Tuning a nanobody against the pilot lipoprotein GspS

The site on GspS, the pilot lipoprotein of the type II secretion system in Enterobacterales, poses a problem of mixed chemistry. Its helices and neighboring loops set acidic side chains right beside aliphatic ones, with arginines, threonines and a tyrosine close by. A binder has to cover the greasy patches without stranding the charged and polar groups that it takes out of water.

The target sequence was: MRKNAWLFPLLLLVGCQQTVNKAPVPTASEQIKQLSALVAGSHYLQQQCKMNDIPDEDILLETALNSARNRGWDTTVPAYQVLAEQSQFRYNAILMDEGRENAAECSHLQLLLIDFLPAVRSNKGRL

The starting nanobody, a VHH of 113 residues, was: QVQLVESGGGLVQPGRSLRLSCAASGYLLSVYRVAWYRQAPGKQRELVASIRILGKTNYADSVKGRFTISRDNGKNTVYLQMNSLKPEDTAVYYCNVVSLDYWGQGTQVTVSS

In silico complex, binder last:
Amino acid sequence: MRKNAWLFPLLLLVGCQQTVNKAPVPTASEQIKQLSALVAGSHYLQQQCKMNDIPDEDILLETALNSARNRGWDTTVPAYQVLAEQSQFRYNAILMDEGRENAAECSHLQLLLIDFLPAVRSNKGRL
Amino acid sequence: QVQLVESGGGLVQPGRSLRLSCAASGYLLSVYRVAWYRQAPGKQRELVASIRILGKTNYADSVKGRFTISRDNGKNTVYLQMNSLKPEDTAVYYCNVVSLDYWGQGTQVTVSS
């Protein structure tokens, strides 16, 4: 009987803390996963879907880094050294899984990247 | 906290070479486009060369074939190798981290007989 009163306050504290709080900044590892997926998907659209208004991978990387900074993420930490390599690894994984010039994947990636592609296109042609 | 320092300028005779260095502390240059600019007295600052994250380079027509931009990620440094220097190359040379708009203080290059 007394155990019920003890458990009740503990459960409420845990639930309230978890539900009331925060969308914390992702870890640097999670940031790299997200950014590399954006770059790799955009790279596939450019190369395999023949979308010529999508620039080369250098600009894709710069756009992803600008997006990270606009979100308040610190792109100067050492974890960011692997972004270009991880982006290329993910691009090659798309090629292995979906093949070259896959029309269904081209449609799918255009939808998934709908919020990223405008930034990529506006950054085209910088230096 | 973050710094960008140019070095390697000096006085040289026409036809000689200099190597400029741009070193960063507090962040990694490897994840940024880096550019060299120059400014001669009474003139606007002009782009000389740039290097992108993946190593693609761009050069002003006036220096193409004579200057080479490169990057050493192990030393966190970008270089400008300047060969066959001419009097019109006389300027203060600045390093710029493009997306952050970080600038060094500049290094003087003087090409004179």

Numbering runs sequentially along each chain and follows no antibody convention. All structures and effects on binding described here were computed, and none has been tested at the bench. In each round a script made one mutation in the current lead, initially the starting nanobody.

The run began with L54->R in CDR2. The leucine lay against target E57, D58 and L61, and its backbone hydrogen-bonded to D58. Our model suggested that the mutation hindered recognition of the target, and it was dropped. The variant could not be placed reliably, so there were no new contacts to read. Despite the nearby acids, a charge was perhaps a poor trade for nonpolar contact with L61.

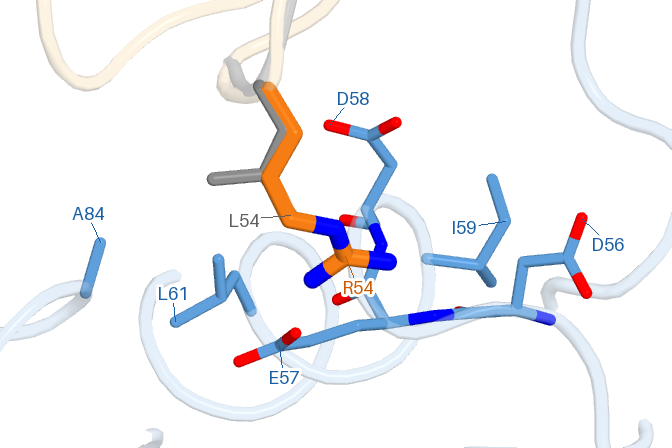
L54->R, laid onto the earlier design's pose near target E57, D58 and L61, with the old side chain gray, the new one orange and target residues blue. These views use one predicted model apiece and draw its polar contacts as dashes; the discussion ignores those that don't recur across predictions.

Round two tried L54->I, swapping the same leucine, beside target E57, D58 and L61, for its isomer. This was expected to weaken binding, and leucine stayed. Again no dependable pose emerged. Isoleucine is just as greasy but branches nearer the backbone, so the two substitutions together suggested that the position needed leucine's particular shape.

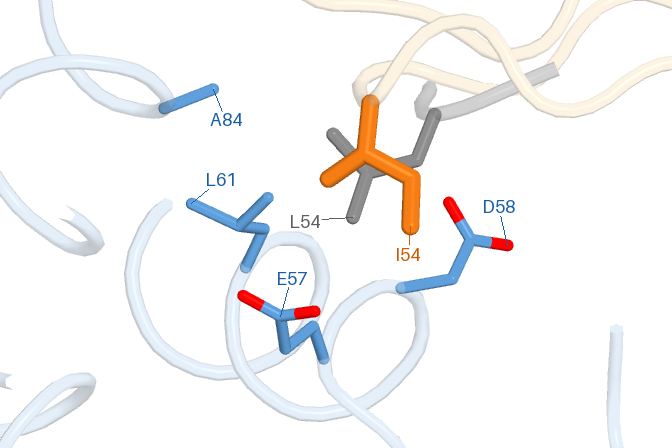
L54->I with target E57, D58, L61 and A84.

Next came G55->L, at the neighboring CDR2 glycine, which only grazed target D58. It seemed to diminish predicted affinity and was set aside. With its position on the target uncertain, contacts offered no explanation. Glycine can adopt backbone angles that strain other residues, and the loop may have relied on that freedom.

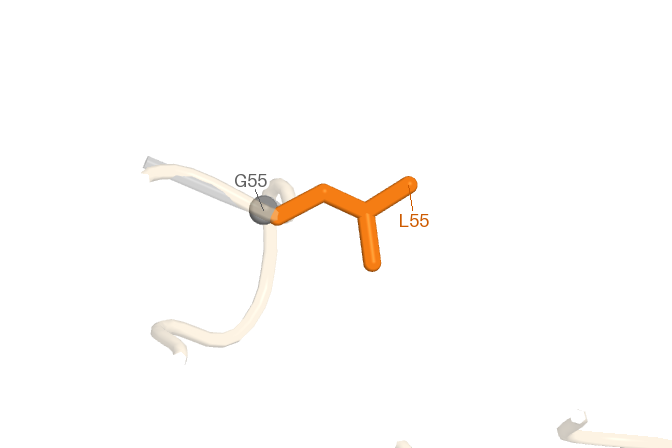
G55->L, with no target residue close enough to be drawn.

Round four made R52->Y in CDR2, where the arginine rested against target D58. In simulations of the complex, the variant was predicted to bind more favorably than the starting nanobody, and it became the current lead. The tyrosine kept the D58 contact and also reached target I59 and L127. The arginine had formed no salt bridge, so an aromatic ring covering nonpolar surface was probably a better use of the space.

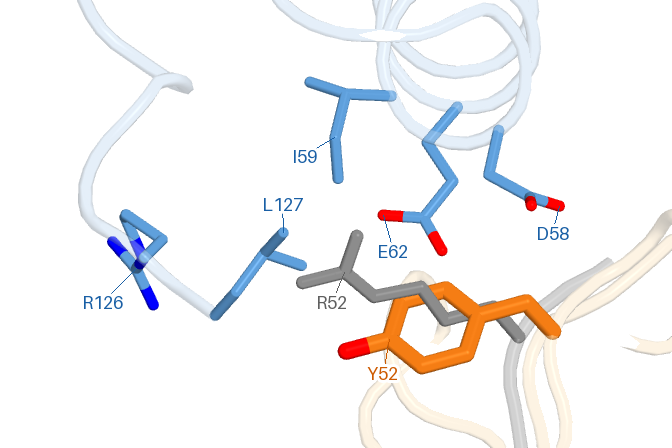
R52->Y with target D58, I59, E62 and L127.

Round five moved to CDR1 with V31->N, replacing a valine that sat against target Y80 and Q81. Upon this mutation, the complex was predicted to form about as readily, and the current lead was kept. The asparagine only brushed target L65, T75 and Y80, while binder S99 exchanged its backbone hydrogen bond to target R69 for one through its side chain. Looser contact here apparently cost little in this background.

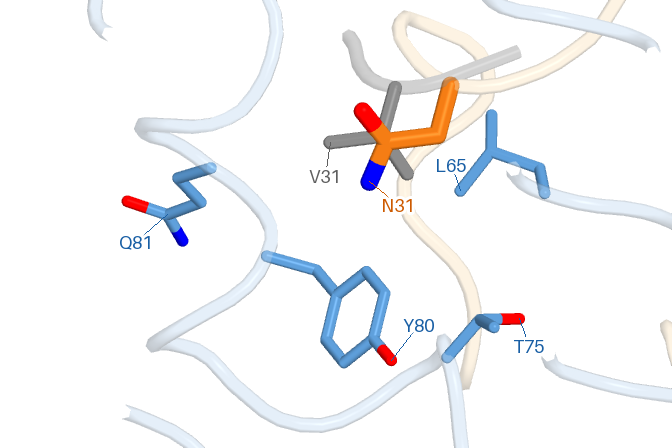
V31->N with target L65, T75, Y80 and Q81.

Round six tested R33->Q in CDR1. The arginine lay along target E62 and L127 and formed a salt bridge with E62. Our model suggested that the change severely hindered recognition, so it was discarded. No convincing arrangement of the complex was found. Glutamine is shorter and neutral, and the likeliest reading was that E62 had lost its countercharge.

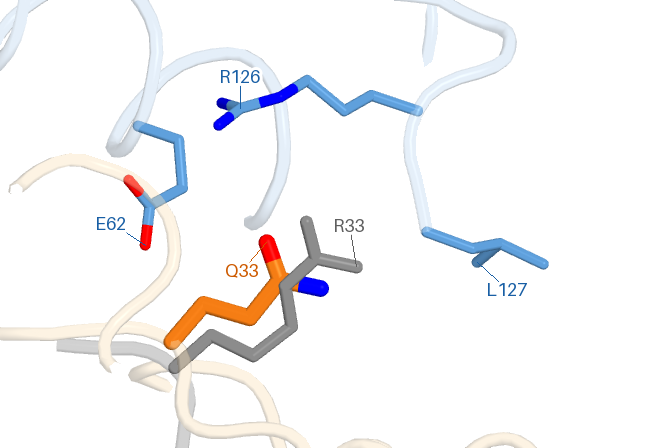
R33->Q with target E62, R126 and L127.

Round seven returned to CDR2 with Y52->S, removing the ring that spanned target D58, I59 and L127. The mutation was expected to weaken binding, and tyrosine was retained. Serine touched D58 and hydrogen-bonded to it, but reached neither I59 nor L127. As with arginine, contact with D58 alone appeared to be worth less than coverage of the nonpolar residues around it.

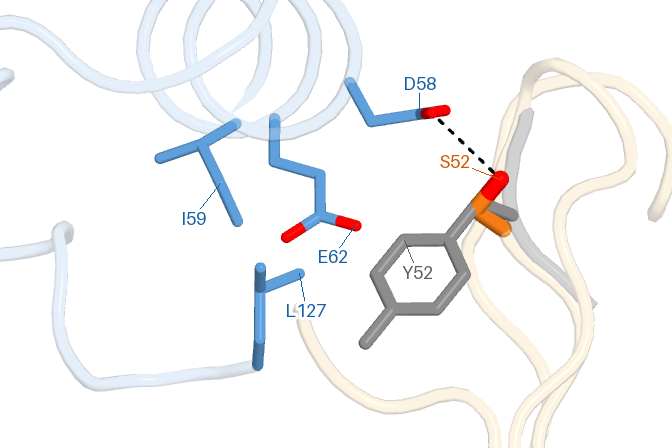
Y52->S with target D58, I59, E62 and L127.

Round eight introduced S99->Q in CDR3, where the serine's link to the target was a backbone hydrogen bond to R69. The change seemed to enhance predicted affinity greatly, and the variant became the current lead, carrying Y52 and Q99. Glutamine preserved that bond, lay against target E62 and L65, and hydrogen-bonded to E62. Binder Y32 also settled against target L65 and T75, and binder L100 against target T76. The longer side chain probably filled a gap that serine could not cross, helping CDR1 and CDR3 to seat together.

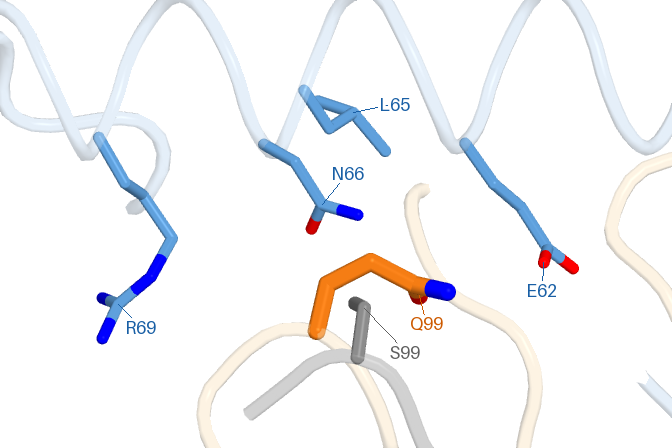
S99->Q with target E62, L65, N66 and R69.

Round nine made L100->P at the next CDR3 position, whose leucine now leaned on target T76. In simulations, this variant was predicted to bind far less favorably than the current lead, and it was rejected. Proline made no lasting contact with the target, and the surroundings rearranged. Binder V31 and Y32 picked up target R69, and binder I53 met target E62, but V31 lost target Q81, while Y32 lost target L65 and its bond to the T75 backbone. Proline restricts the backbone and lacks an amide hydrogen, so it may have reshaped CDR3 and displaced CDR1.

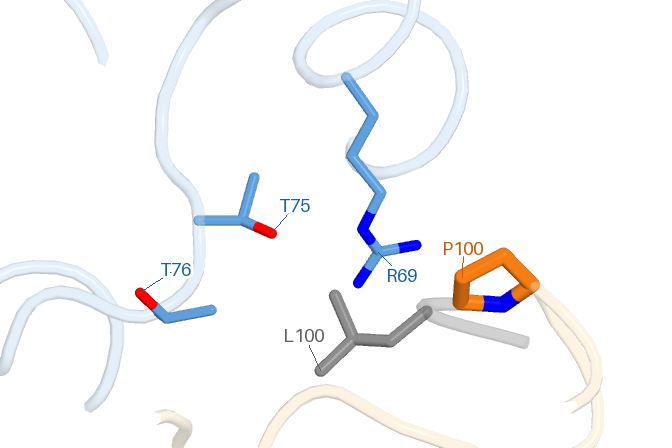
L100->P with target R69, T75 and T76.

Round ten tried R33->Y. The arginine still touched target E62 and L127, with its salt bridge to the former and a hydrogen bond to the backbone of the latter. Upon this mutation, the modeled complex formed much less readily, and arginine stayed. The variant had no well-defined binding mode. Since neither an amide nor a large aromatic could stand in, positive charge at the right reach seemed to be what mattered.

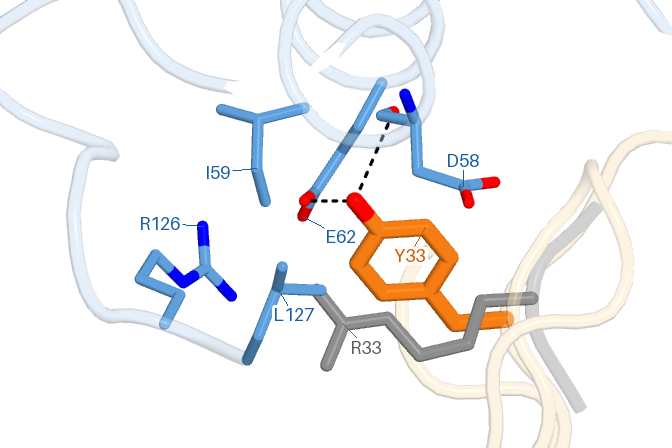
R33->Y with target D58, I59, E62, R126 and L127.

Round eleven made Y32->T in CDR1. This tyrosine lay against target L65 and T75, hydrogen-bonding to T75 and to the backbones of T75 and T76. Our model suggested that the mutation hindered recognition, and it was not kept. Threonine had no stable contact with the target. Binder Q99 gave up target L65 and its bond to E62 while gaining one to N66, and binder V31 lost target Q81. New contacts from binder Y27 to target R69 and binder I53 to target E62 did not compensate. Threonine has a hydroxyl too, but presumably lacked the length to deliver it.

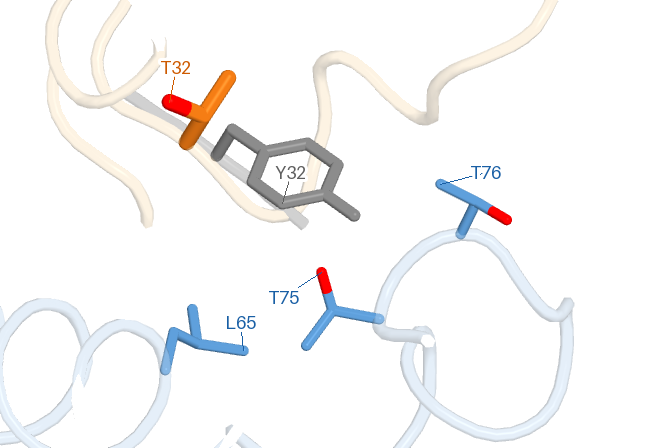
Y32->T with target L65, T75 and T76.

Round twelve was I53->V in CDR2, where isoleucine contacted target L61 and its backbone hydrogen-bonded to target D58. This was expected to weaken binding sharply, and the current lead stood. No trustworthy pose was obtained. Valine is only one carbon smaller, which hinted at a close fit against L61, although the contacts did not account for so large an effect.

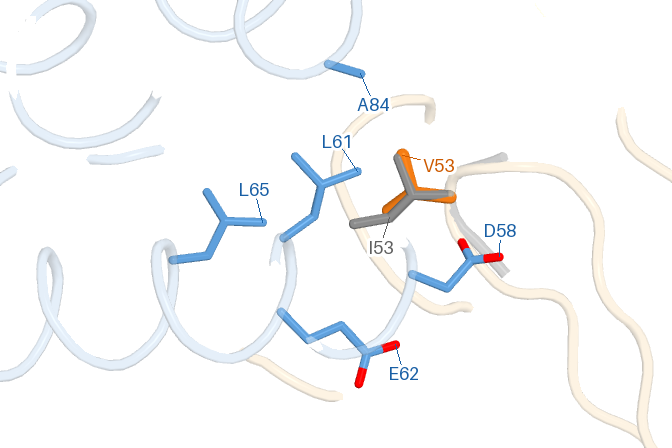
I53->V with target D58, L61, E62, L65 and A84.

Round thirteen tested L28->Q in CDR1, at a leucine lying against target Q81. It seemed to enhance predicted affinity, and Q28 joined Y52 and Q99 in the current lead. Glutamine kept the Q81 contact without a new hydrogen bond, and binder Y52 regained a contact with target I59 that had lapsed. A polar side chain may simply have suited a polar neighbor, but the contacts explained little of the gain.

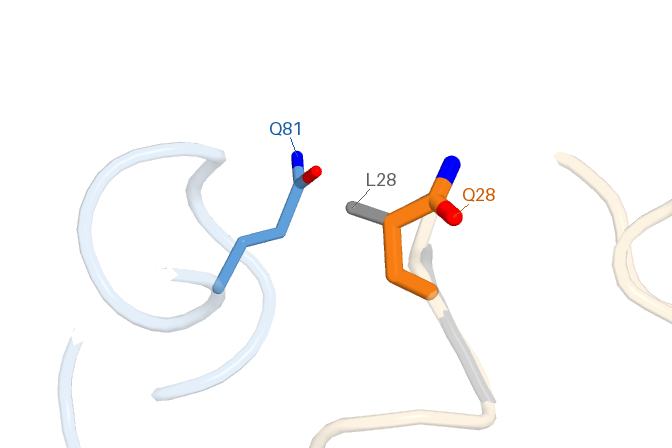
L28->Q with target Q81.

Round fourteen made V31->S, the valine by now touching target L65 as well as Y80 and Q81. In simulations, the variant was predicted to bind less favorably than the current lead, so valine remained. Serine merely skimmed those residues, and binder Y52 lost target I59. Asparagine had been tolerated in an earlier background, so polarity alone was an unlikely cause. Serine may have been too small, or the position may have mattered more once it reached L65.

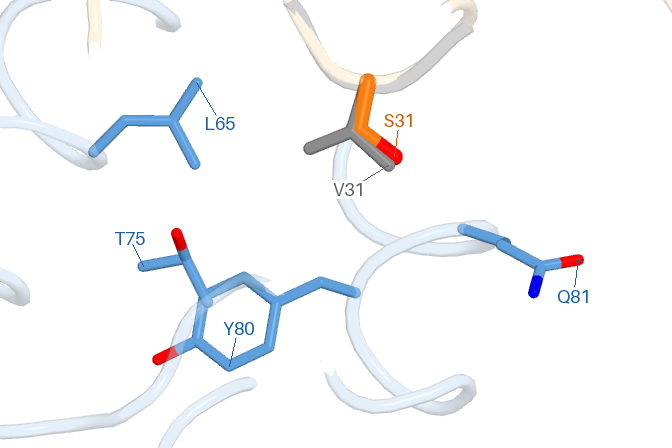
V31->S with target L65, T75, Y80 and Q81.

Round fifteen tried Y27->H in CDR1, where the tyrosine rested on target T76. Upon this mutation, the complex was predicted to form far less readily, and the variant was dropped. Histidine still touched T76, but binder V31 and Q99 both came away from target L65, and binder L100 from T76. The larger ring may therefore have been bracing CDR1 and CDR3 in their binding positions.

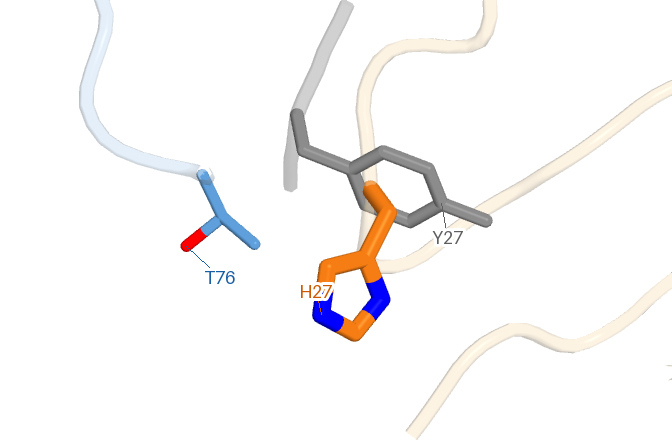
Y27->H with target T76.

Round sixteen made A35->L at the end of CDR1, where alanine had no persistent contact with the target. Our model suggested that this strongly hindered recognition, and alanine was retained. Leucine found no regular partner on the target either, while binder V31 and Q99 lost target L65 and binder R33 no longer lay against target L127. The effect was probably indirect, with added bulk crowding neighboring side chains out of place.

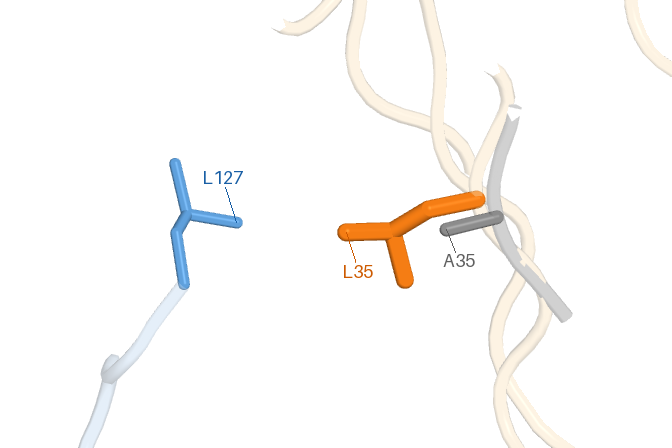
A35->L with target L127.

The best design overall carried L28->Q, R52->Y and S99->Q, and was predicted to bind far better than the starting nanobody, with a confidently modeled interface. In that model, binder R33 and Y52 both hydrogen-bonded to the backbone of target G125, and binder Q99 stayed against target E62 and L65, though without its earlier hydrogen bond to E62.

Its sequence was: QVQLVESGGGLVQPGRSLRLSCAASGYQLSVYRVAWYRQAPGKQRELVASIYILGKTNYADSVKGRFTISRDNGKNTVYLQMNSLKPEDTAVYYCNVVQLDYWGQGTQVTVSS

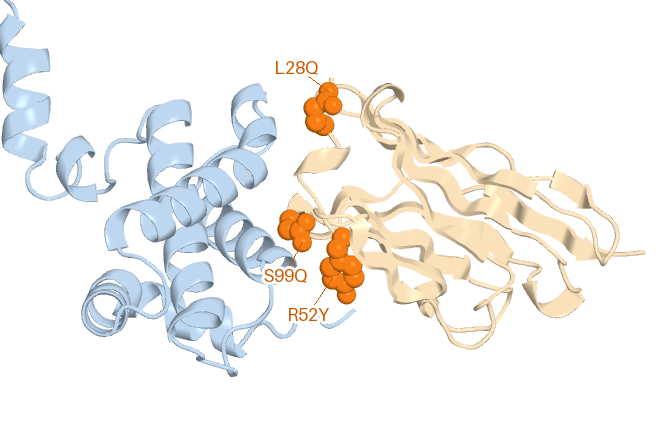
The whole final complex, with the target pale blue, the binder pale orange and the side chains that differ from the start as orange spheres.

For this target, the predictions favored a well-placed charge surrounded by closely fitted side chains. On the binder, that meant arginine at 33 to pair with target E62, an aromatic ring at 52 over target D58 and I59, and isoleucine at 53 and leucine at 54 against target L61, with their backbones bonded to D58. Around target L65, T75 and T76, they favored tyrosines at binder 27 and 32, glutamine at 99 to reach L65, and leucine at 100. Valine served at 31, and glutamine was preferred at 28, beside target Q81. Binder K56, paired with target D56, and framework L47, against target L127, also contributed contacts but were never varied.

The predictions argued against neutralizing binder position 33, shrinking 27, 31, 32, 52 or 53, changing the shape or charge of 54, or putting proline at 100. They also disfavored bulk at 35 and 55, even though those residues scarcely met the target.